Researcher: The binder covers a mostly helical patch, with adjoining loops, on a bacterial methylated-DNA--[protein]-cysteine S-methyltransferase.

The target sequence is: MKNLSFYEKVFSMVKKIPKGKVTSYGRVASLLGHPRAARAVGYALSSLKKENETQIPWQRVINSKGKISFKGDTFRANLQRKLLEKEGIVFNHDGQIDFKRFGWP

The starting design, a 79-residue minibinder, is: DDVLDEVFELFEELEEELDDDNEEAHKLMAEFFHALSRIEEESSEETKKKLVKLAKKLIKFFSEEHMEAFMRLLERLLA

How do they meet?

Modeller: Every structure and binding outcome here is computed rather than measured. The binder's first helix lies against the target's Phe6, His34, Arg36, Ala37, Arg39 and Ala40. Its second helix runs past the target's Ser5, Tyr7, Glu8 and Tyr43. Each trial is compared with the parent sequence, meaning the best design so far.

Researcher: What does F33M do in the first trial?

Modeller: Predicted affinity decreases sharply. In the parent sequence, Phe33 on the second helix rests against the target's Tyr7, Ala40 and Tyr43. Methionine is still hydrophobic but lacks a flat ring, which may matter between tyrosines. The variant cannot be placed reliably, so its new contacts are unknown.

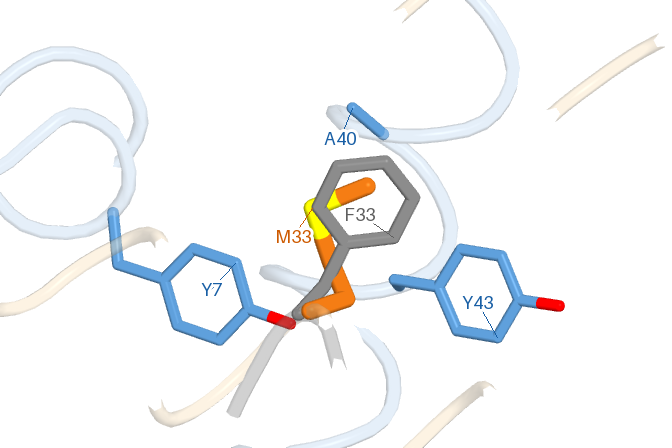
F33M is shown with the target's Tyr7, Ala40 and Tyr43, with the old side chain gray, the new one orange and target residues blue. Each close-up shows one of several predicted models, with close polar atoms joined by dashes; the text counts only contacts that most of the models share.

Researcher: What about E15Y with E40F?

Modeller: The pair is predicted to weaken binding greatly. The binder's Glu15 forms a salt bridge with the target's Arg39 and a hydrogen bond to Tyr43, while its Glu40 hydrogen-bonds to the backbone of the target's Phe6. Aromatic rings cannot reproduce that carboxylate chemistry, but with no dependable complex, neither swap can be singled out.

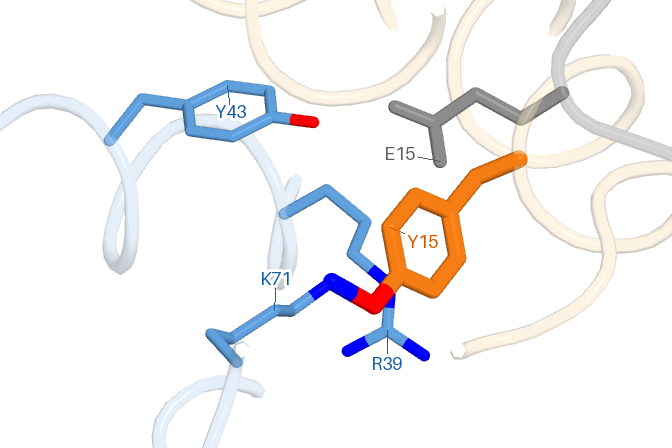
E15Y is shown with the target's Arg39, Tyr43 and Lys71.

Researcher: And D5N with E12R?

Modeller: There is a large decrease in predicted affinity. On the first helix, Asp5 hydrogen-bonds to the target's His34, and Glu12 pairs with the target's Arg36. The swaps neutralize one acid and reverse the other's charge. Repulsion from Arg36 is plausible, although the variant's position is too uncertain to show it.

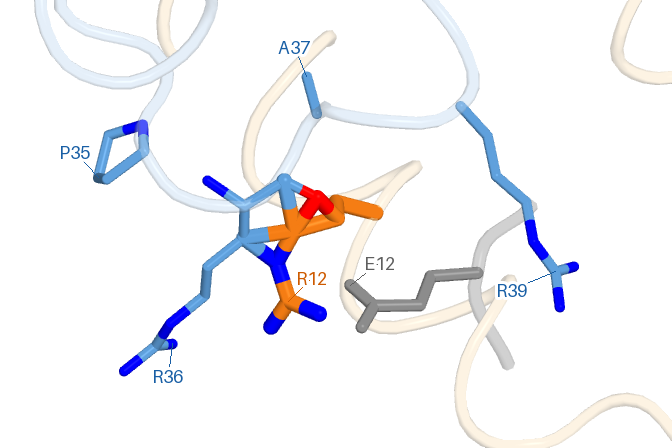
E12R is shown with the target's Pro35, Arg36, Ala37 and Arg39.

Researcher: How do E15Q, E40Y and E41P fare together?

Modeller: They are predicted to weaken binding severely, and no reliable arrangement emerges. Glutamine removes the charge facing the target's Arg39, and tyrosine replaces the acid that bonds to the target's backbone. Proline cannot keep Glu41's hydrogen bond to the target's Ser5 and may distort the second helix. Any of these could contribute.

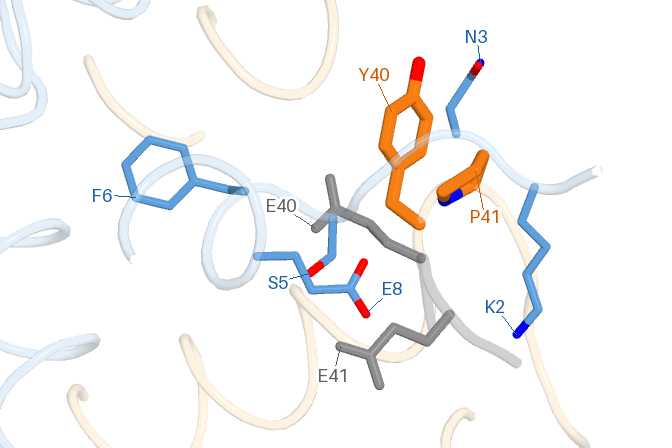
E41P and E40Y, laid onto the earlier design's pose, are shown with the target's Lys2, Asn3, Ser5, Phe6 and Glu8.

Researcher: What happens with E12K alone?

Modeller: Predicted affinity decreases steeply. A positive side chain replaces the glutamate that pairs with the target's Arg36. The new contacts cannot be trusted, but this swap isolates position 12, and both lysine and arginine there accompany large losses. I infer that this spot suits a negative charge.

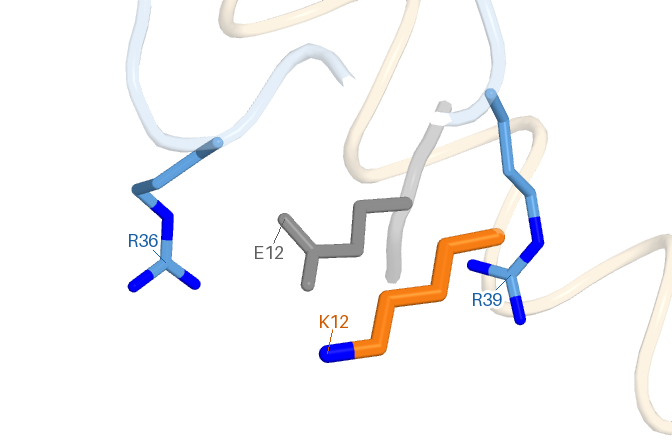
E12K is shown with the target's Arg36 and Arg39.

Researcher: Take D5P, A30R and E41Y.

Modeller: This set is predicted to weaken binding drastically. Proline removes Asp5's hydrogen bond to the target's His34, arginine adds bulk where Ala30 meets the target's Tyr43, and tyrosine replaces Glu41 beside the target's Ser5. Without a credible complex, their effects cannot be separated.

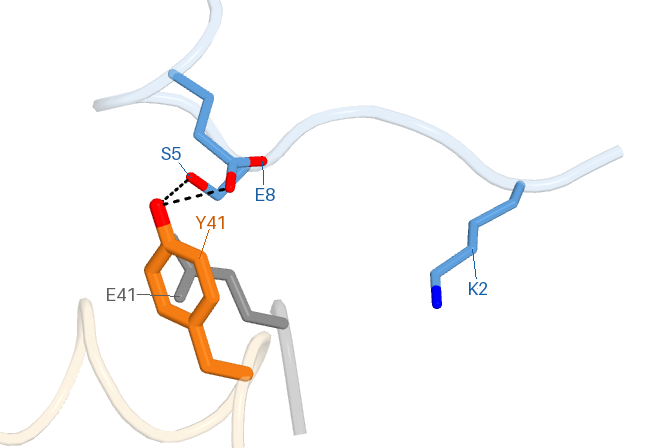
E41Y is shown with the target's Lys2, Ser5 and Glu8.

Researcher: What does M29Q do?

Modeller: Predicted affinity increases, and the swap enters the parent sequence. Glutamine, on the second helix, leans on the target's Tyr43 just as methionine does, but has a polar tip. Elsewhere, the binder's Phe8 gains contact with the target's Arg36, while its Glu15 loses the hydrogen bond to Tyr43. These shifts do not clearly explain the gain.

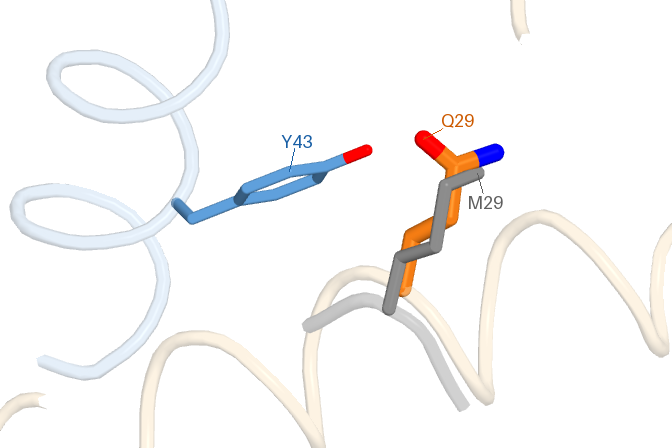
M29Q is shown with the target's Tyr43.

Researcher: And H26D?

Modeller: It is predicted to strengthen binding and is carried forward. Histidine at this second-helix position only grazes the target's Tyr43, whereas aspartate forms a salt bridge with the target's Arg39. The likely benefit is an extra negative charge beside an arginine-rich surface.

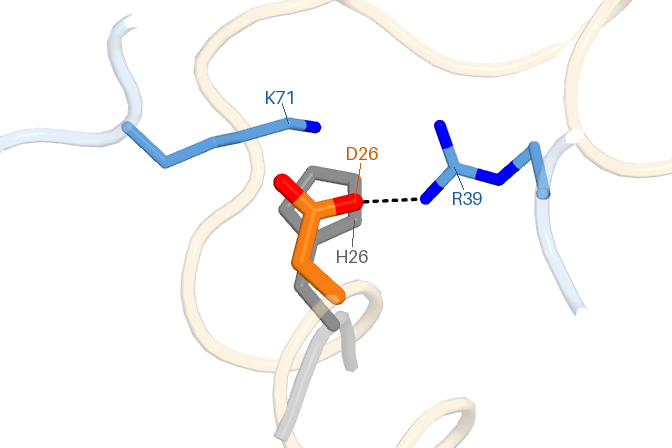
H26D is shown with the target's Arg39 and Lys71.

Researcher: What comes of F33M with S37H?

Modeller: Predicted affinity decreases heavily. Methionine again removes the ring lying against the target's Ala40 and Tyr43, and histidine enlarges the small serine next to the target's Tyr7. The binder's placement is unresolved. Since F33M alone gives a large loss in the starting design, this says little about histidine.

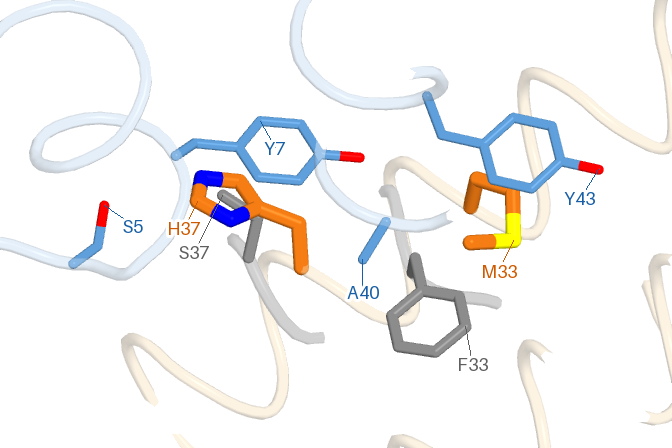
F33M and S37H are shown with the target's Ser5, Tyr7, Ala40 and Tyr43.

Researcher: How about E9L, E40D and E41Q?

Modeller: Together they are predicted to weaken binding considerably, leaving the complex uncertain. Leucine replaces the glutamate against the target's Arg36, and glutamine removes a charge near the target's Glu8. Aspartate keeps the charge at position 40 but may be too short to reach the backbone of the target's Phe6. None is isolated here.

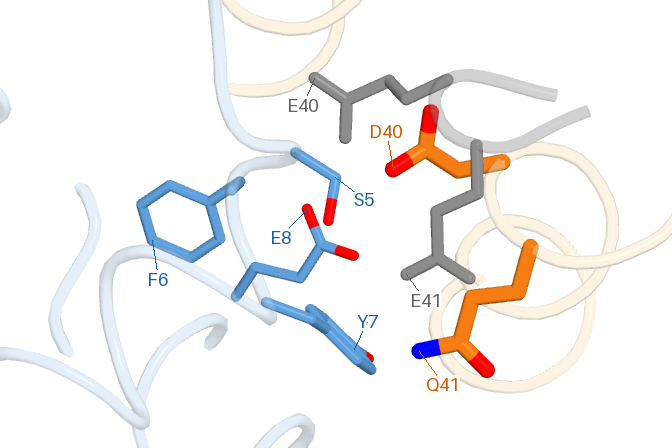
E41Q and E40D are shown with the target's Ser5, Phe6, Tyr7 and Glu8.

Researcher: What do A30K, F33M and H34D do together?

Modeller: Predicted affinity is essentially unchanged, so the parent sequence stays. Lys30 keeps alanine's contact with the target's Tyr43 and reaches Ser46 too. Asp34 gives up histidine's packing against the target's Tyr7 and Tyr43 but hydrogen-bonds to Tyr7, now through backbone as well. Met33 touches both tyrosines but loses the target's Ala40, and the binder's Asp26 gains a hydrogen bond to Tyr43. Methionine is thus tolerated in this setting, perhaps because its companions compensate.

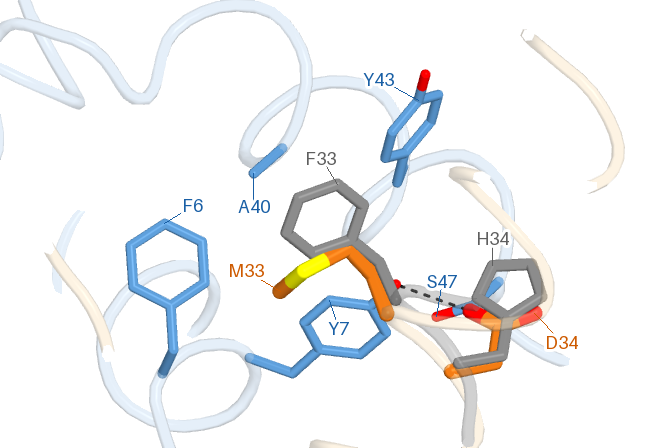
F33M and H34D are shown with the target's Phe6, Tyr7, Ala40, Tyr43 and Ser47.

Researcher: And L4F, E9D and E15Y?

Modeller: A large decrease in predicted affinity follows. Phe4 loses leucine's faint contact with the target's Phe6. Tyr15 still lies against the target's Arg39 but cannot form a salt bridge. Asp9 gains one with the target's Arg36, while the binder's Glu12 loses its own and Phe8 loses touch with that arginine. The binder's Asp26 adds bonds to the target's Tyr43 and Lys71, which apparently cannot offset the disruption along the first helix.

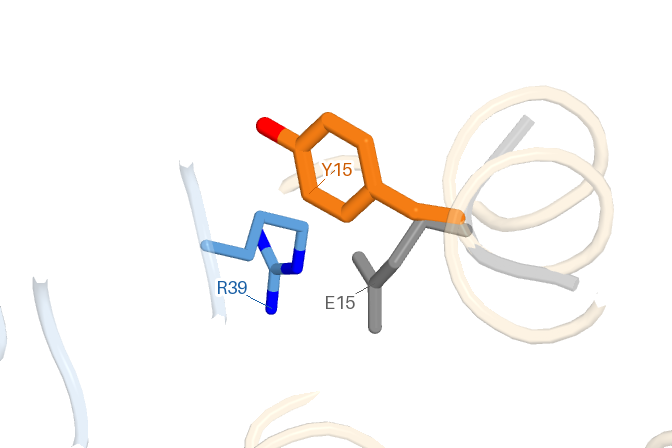
E15Y is shown with the target's Arg39.

Researcher: What about D1S, A30K and H34D?

Modeller: These are predicted to strengthen binding, and all join the parent sequence. Ser1, at the binder's tip, drops aspartate's marginal contact with the target's His34. Lys30 again spans the target's Tyr43 and Ser46, and Asp34 repeats its hydrogen bonding to the target's Tyr7. The comparison with trial 11 suggests that keeping Phe33 lets these contacts pay off, although D1S also differs, so the credit is shared.

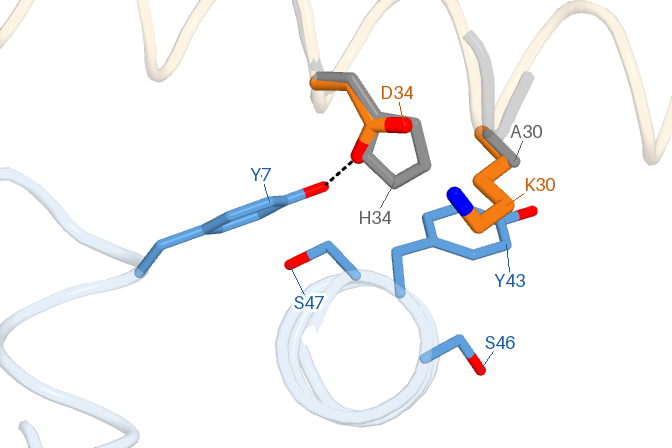
H34D and A30K are shown with the target's Tyr7, Tyr43, Ser46 and Ser47.

Researcher: What does F8Y do?

Modeller: Predicted affinity decreases. Like phenylalanine, tyrosine nestles among the target's Phe6, His34, Arg36, Ala37 and Ala40. However, the binder's Glu12 switches its salt bridge from Arg36 to Arg39, and its Phe33 loses contact with the target's Tyr7. The added hydroxyl may fit this snug site poorly and nudge the binder aside.

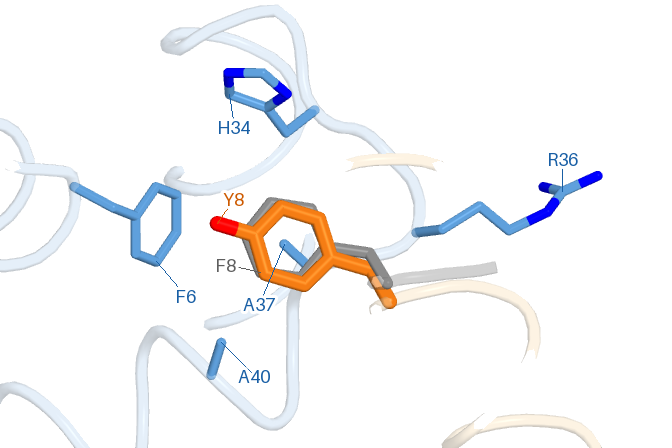
F8Y is shown with the target's Phe6, His34, Arg36, Ala37 and Ala40.

Researcher: How do D2F, D5M and F33H fare?

Modeller: They are predicted to weaken binding substantially. Asp2 has no lasting contact to lose, but methionine removes Asp5's hydrogen bond to the target's His34. Histidine puts a smaller, more polar ring where Phe33 meets the target's Tyr7, Ala40 and Tyr43. The variant has no trustworthy placement, so the cause stays open.

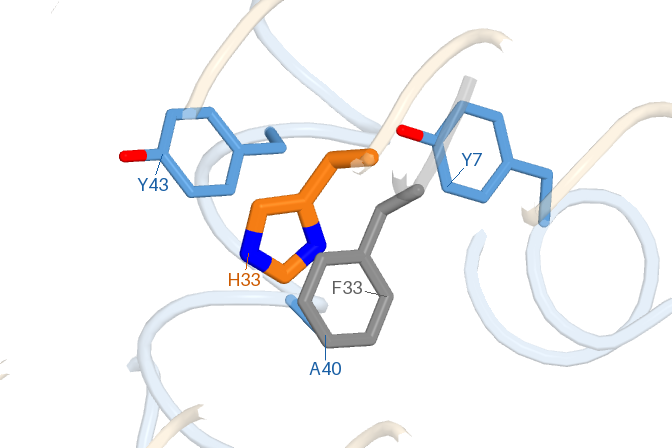
F33H is shown with the target's Tyr7, Ala40 and Tyr43.

Researcher: And E9A with I39V?

Modeller: Predicted affinity increases, and both swaps are kept. Ala9 touches the target's Arg36 as glutamate does, so a charge seems unnecessary here. Neither isoleucine nor valine at binder position 39 makes a steady contact with the target. The contacts do not explain the gain or say which swap provides it.

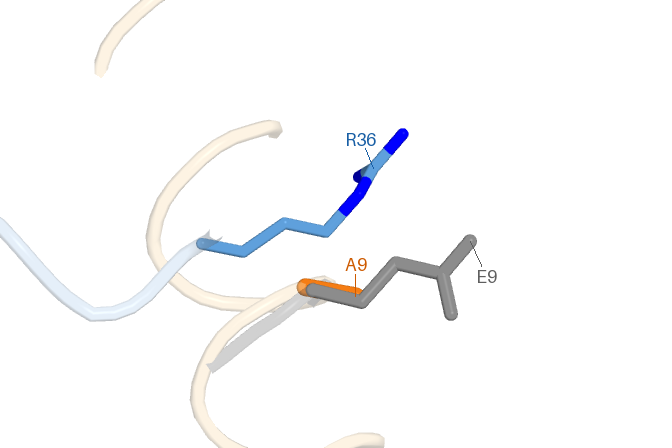
E9A is shown with the target's Arg36.

Researcher: What happens with F8D?

Modeller: It is predicted to weaken binding markedly. Aspartate forms a salt bridge with the target's Arg39 and hydrogen bonds to the backbone of Arg39 and Ala40, but abandons the ring's packing against Phe6, His34 and Arg36. The binder's Leu4 and Asp5 settle against part of that surface, while its Ala9 and Glu12 lose the target's Arg36. New polar bonds seem a poor trade for a well-fitted hydrophobic ring.

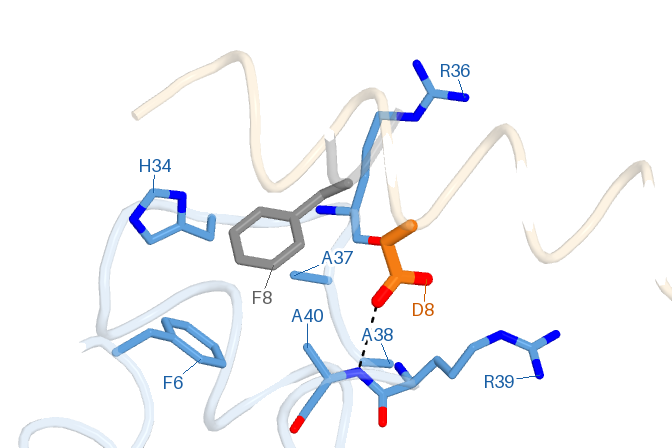
F8D is shown with the target's Phe6, His34, Arg36, Ala37, Ala38, Arg39 and Ala40.

Researcher: What about E65R?

Modeller: Predicted affinity stays about the same, and the swap is not kept. This position is on the binder's fourth helix, where neither side chain engages the target. That probably explains why reversing the charge matters so little.

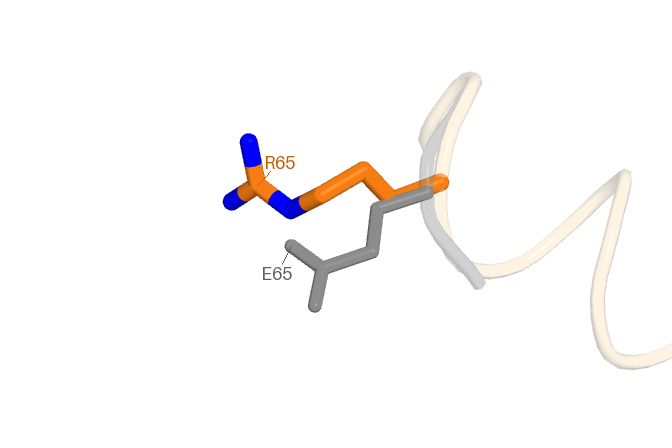
E65R is shown with no target residue close enough to be drawn.

Researcher: And E40I with E41D?

Modeller: Predicted affinity decreases sharply. Isoleucine's side chain cannot hydrogen-bond to the backbone of the target's Phe6. Aspartate may fall short of the target's Ser5 while keeping a negative charge near Glu8. Both explanations are tentative, since the variant cannot be positioned with confidence.

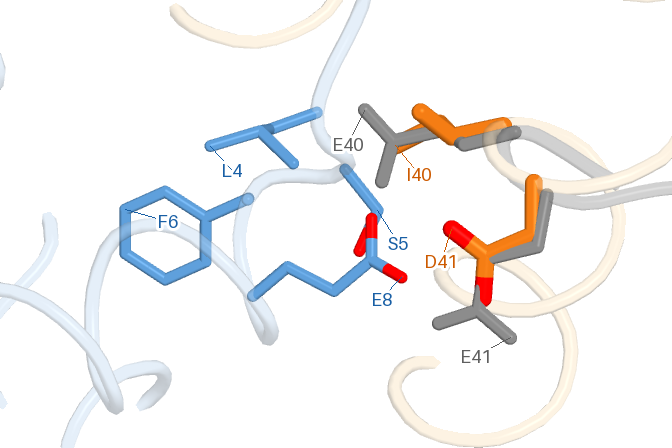
E41D and E40I, laid onto the earlier design's pose, are shown with the target's Leu4, Ser5, Phe6 and Glu8.

Researcher: Which design comes out best?

Modeller: The parent sequence from trial 16, carrying D1S, E9A, H26D, M29Q, A30K, H34D and I39V. Its modelled interface is confident, and it is predicted to bind far more strongly than the starting design.

Its sequence is: SDVLDEVFALFEELEEELDDDNEEADKLQKEFFDALSRVEEESSEETKKKLVKLAKKLIKFFSEEHMEAFMRLLERLLA

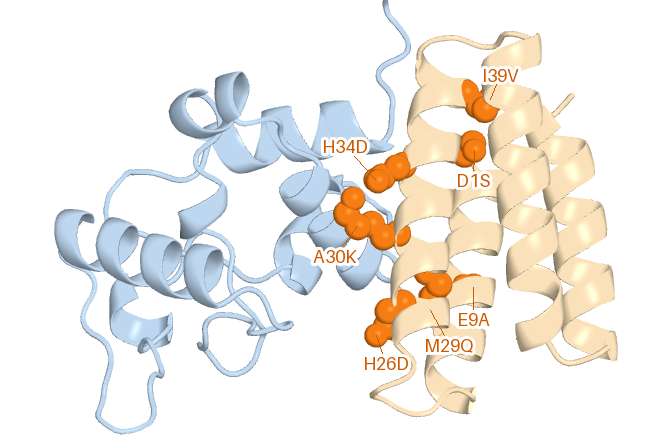
The whole final complex is shown with the target pale blue, the binder pale orange and the side chains that differ from the start as orange spheres.

Researcher: What does this target want from a binder?

Modeller: The predictions favor phenylalanine at binder position 8, against the target's Phe6 and the stretch from His34 to Ala40, and at position 33, against the target's Tyr7, Ala40 and Tyr43. They favor glutamates at 12 and 15, facing the target's Arg36 and Arg39, with the evidence firmer for 12. Aspartate at 26 also helps, though its salt bridge is not a steady feature of the final complex.

Around the target's tyrosines, they favor glutamine at 29 and, as part of a group, lysine at 30 and aspartate at 34. Alanine suffices at 9. Asp5, Glu40 and Glu41 supply hydrogen bonds at the edges and look worth keeping, although they only ever change alongside other swaps.

The predictions argue against a positive charge at 12, a hydroxyl or acid at 8, and giving up the phenyl ring at 33, where methionine breaks even only with accompanying swaps.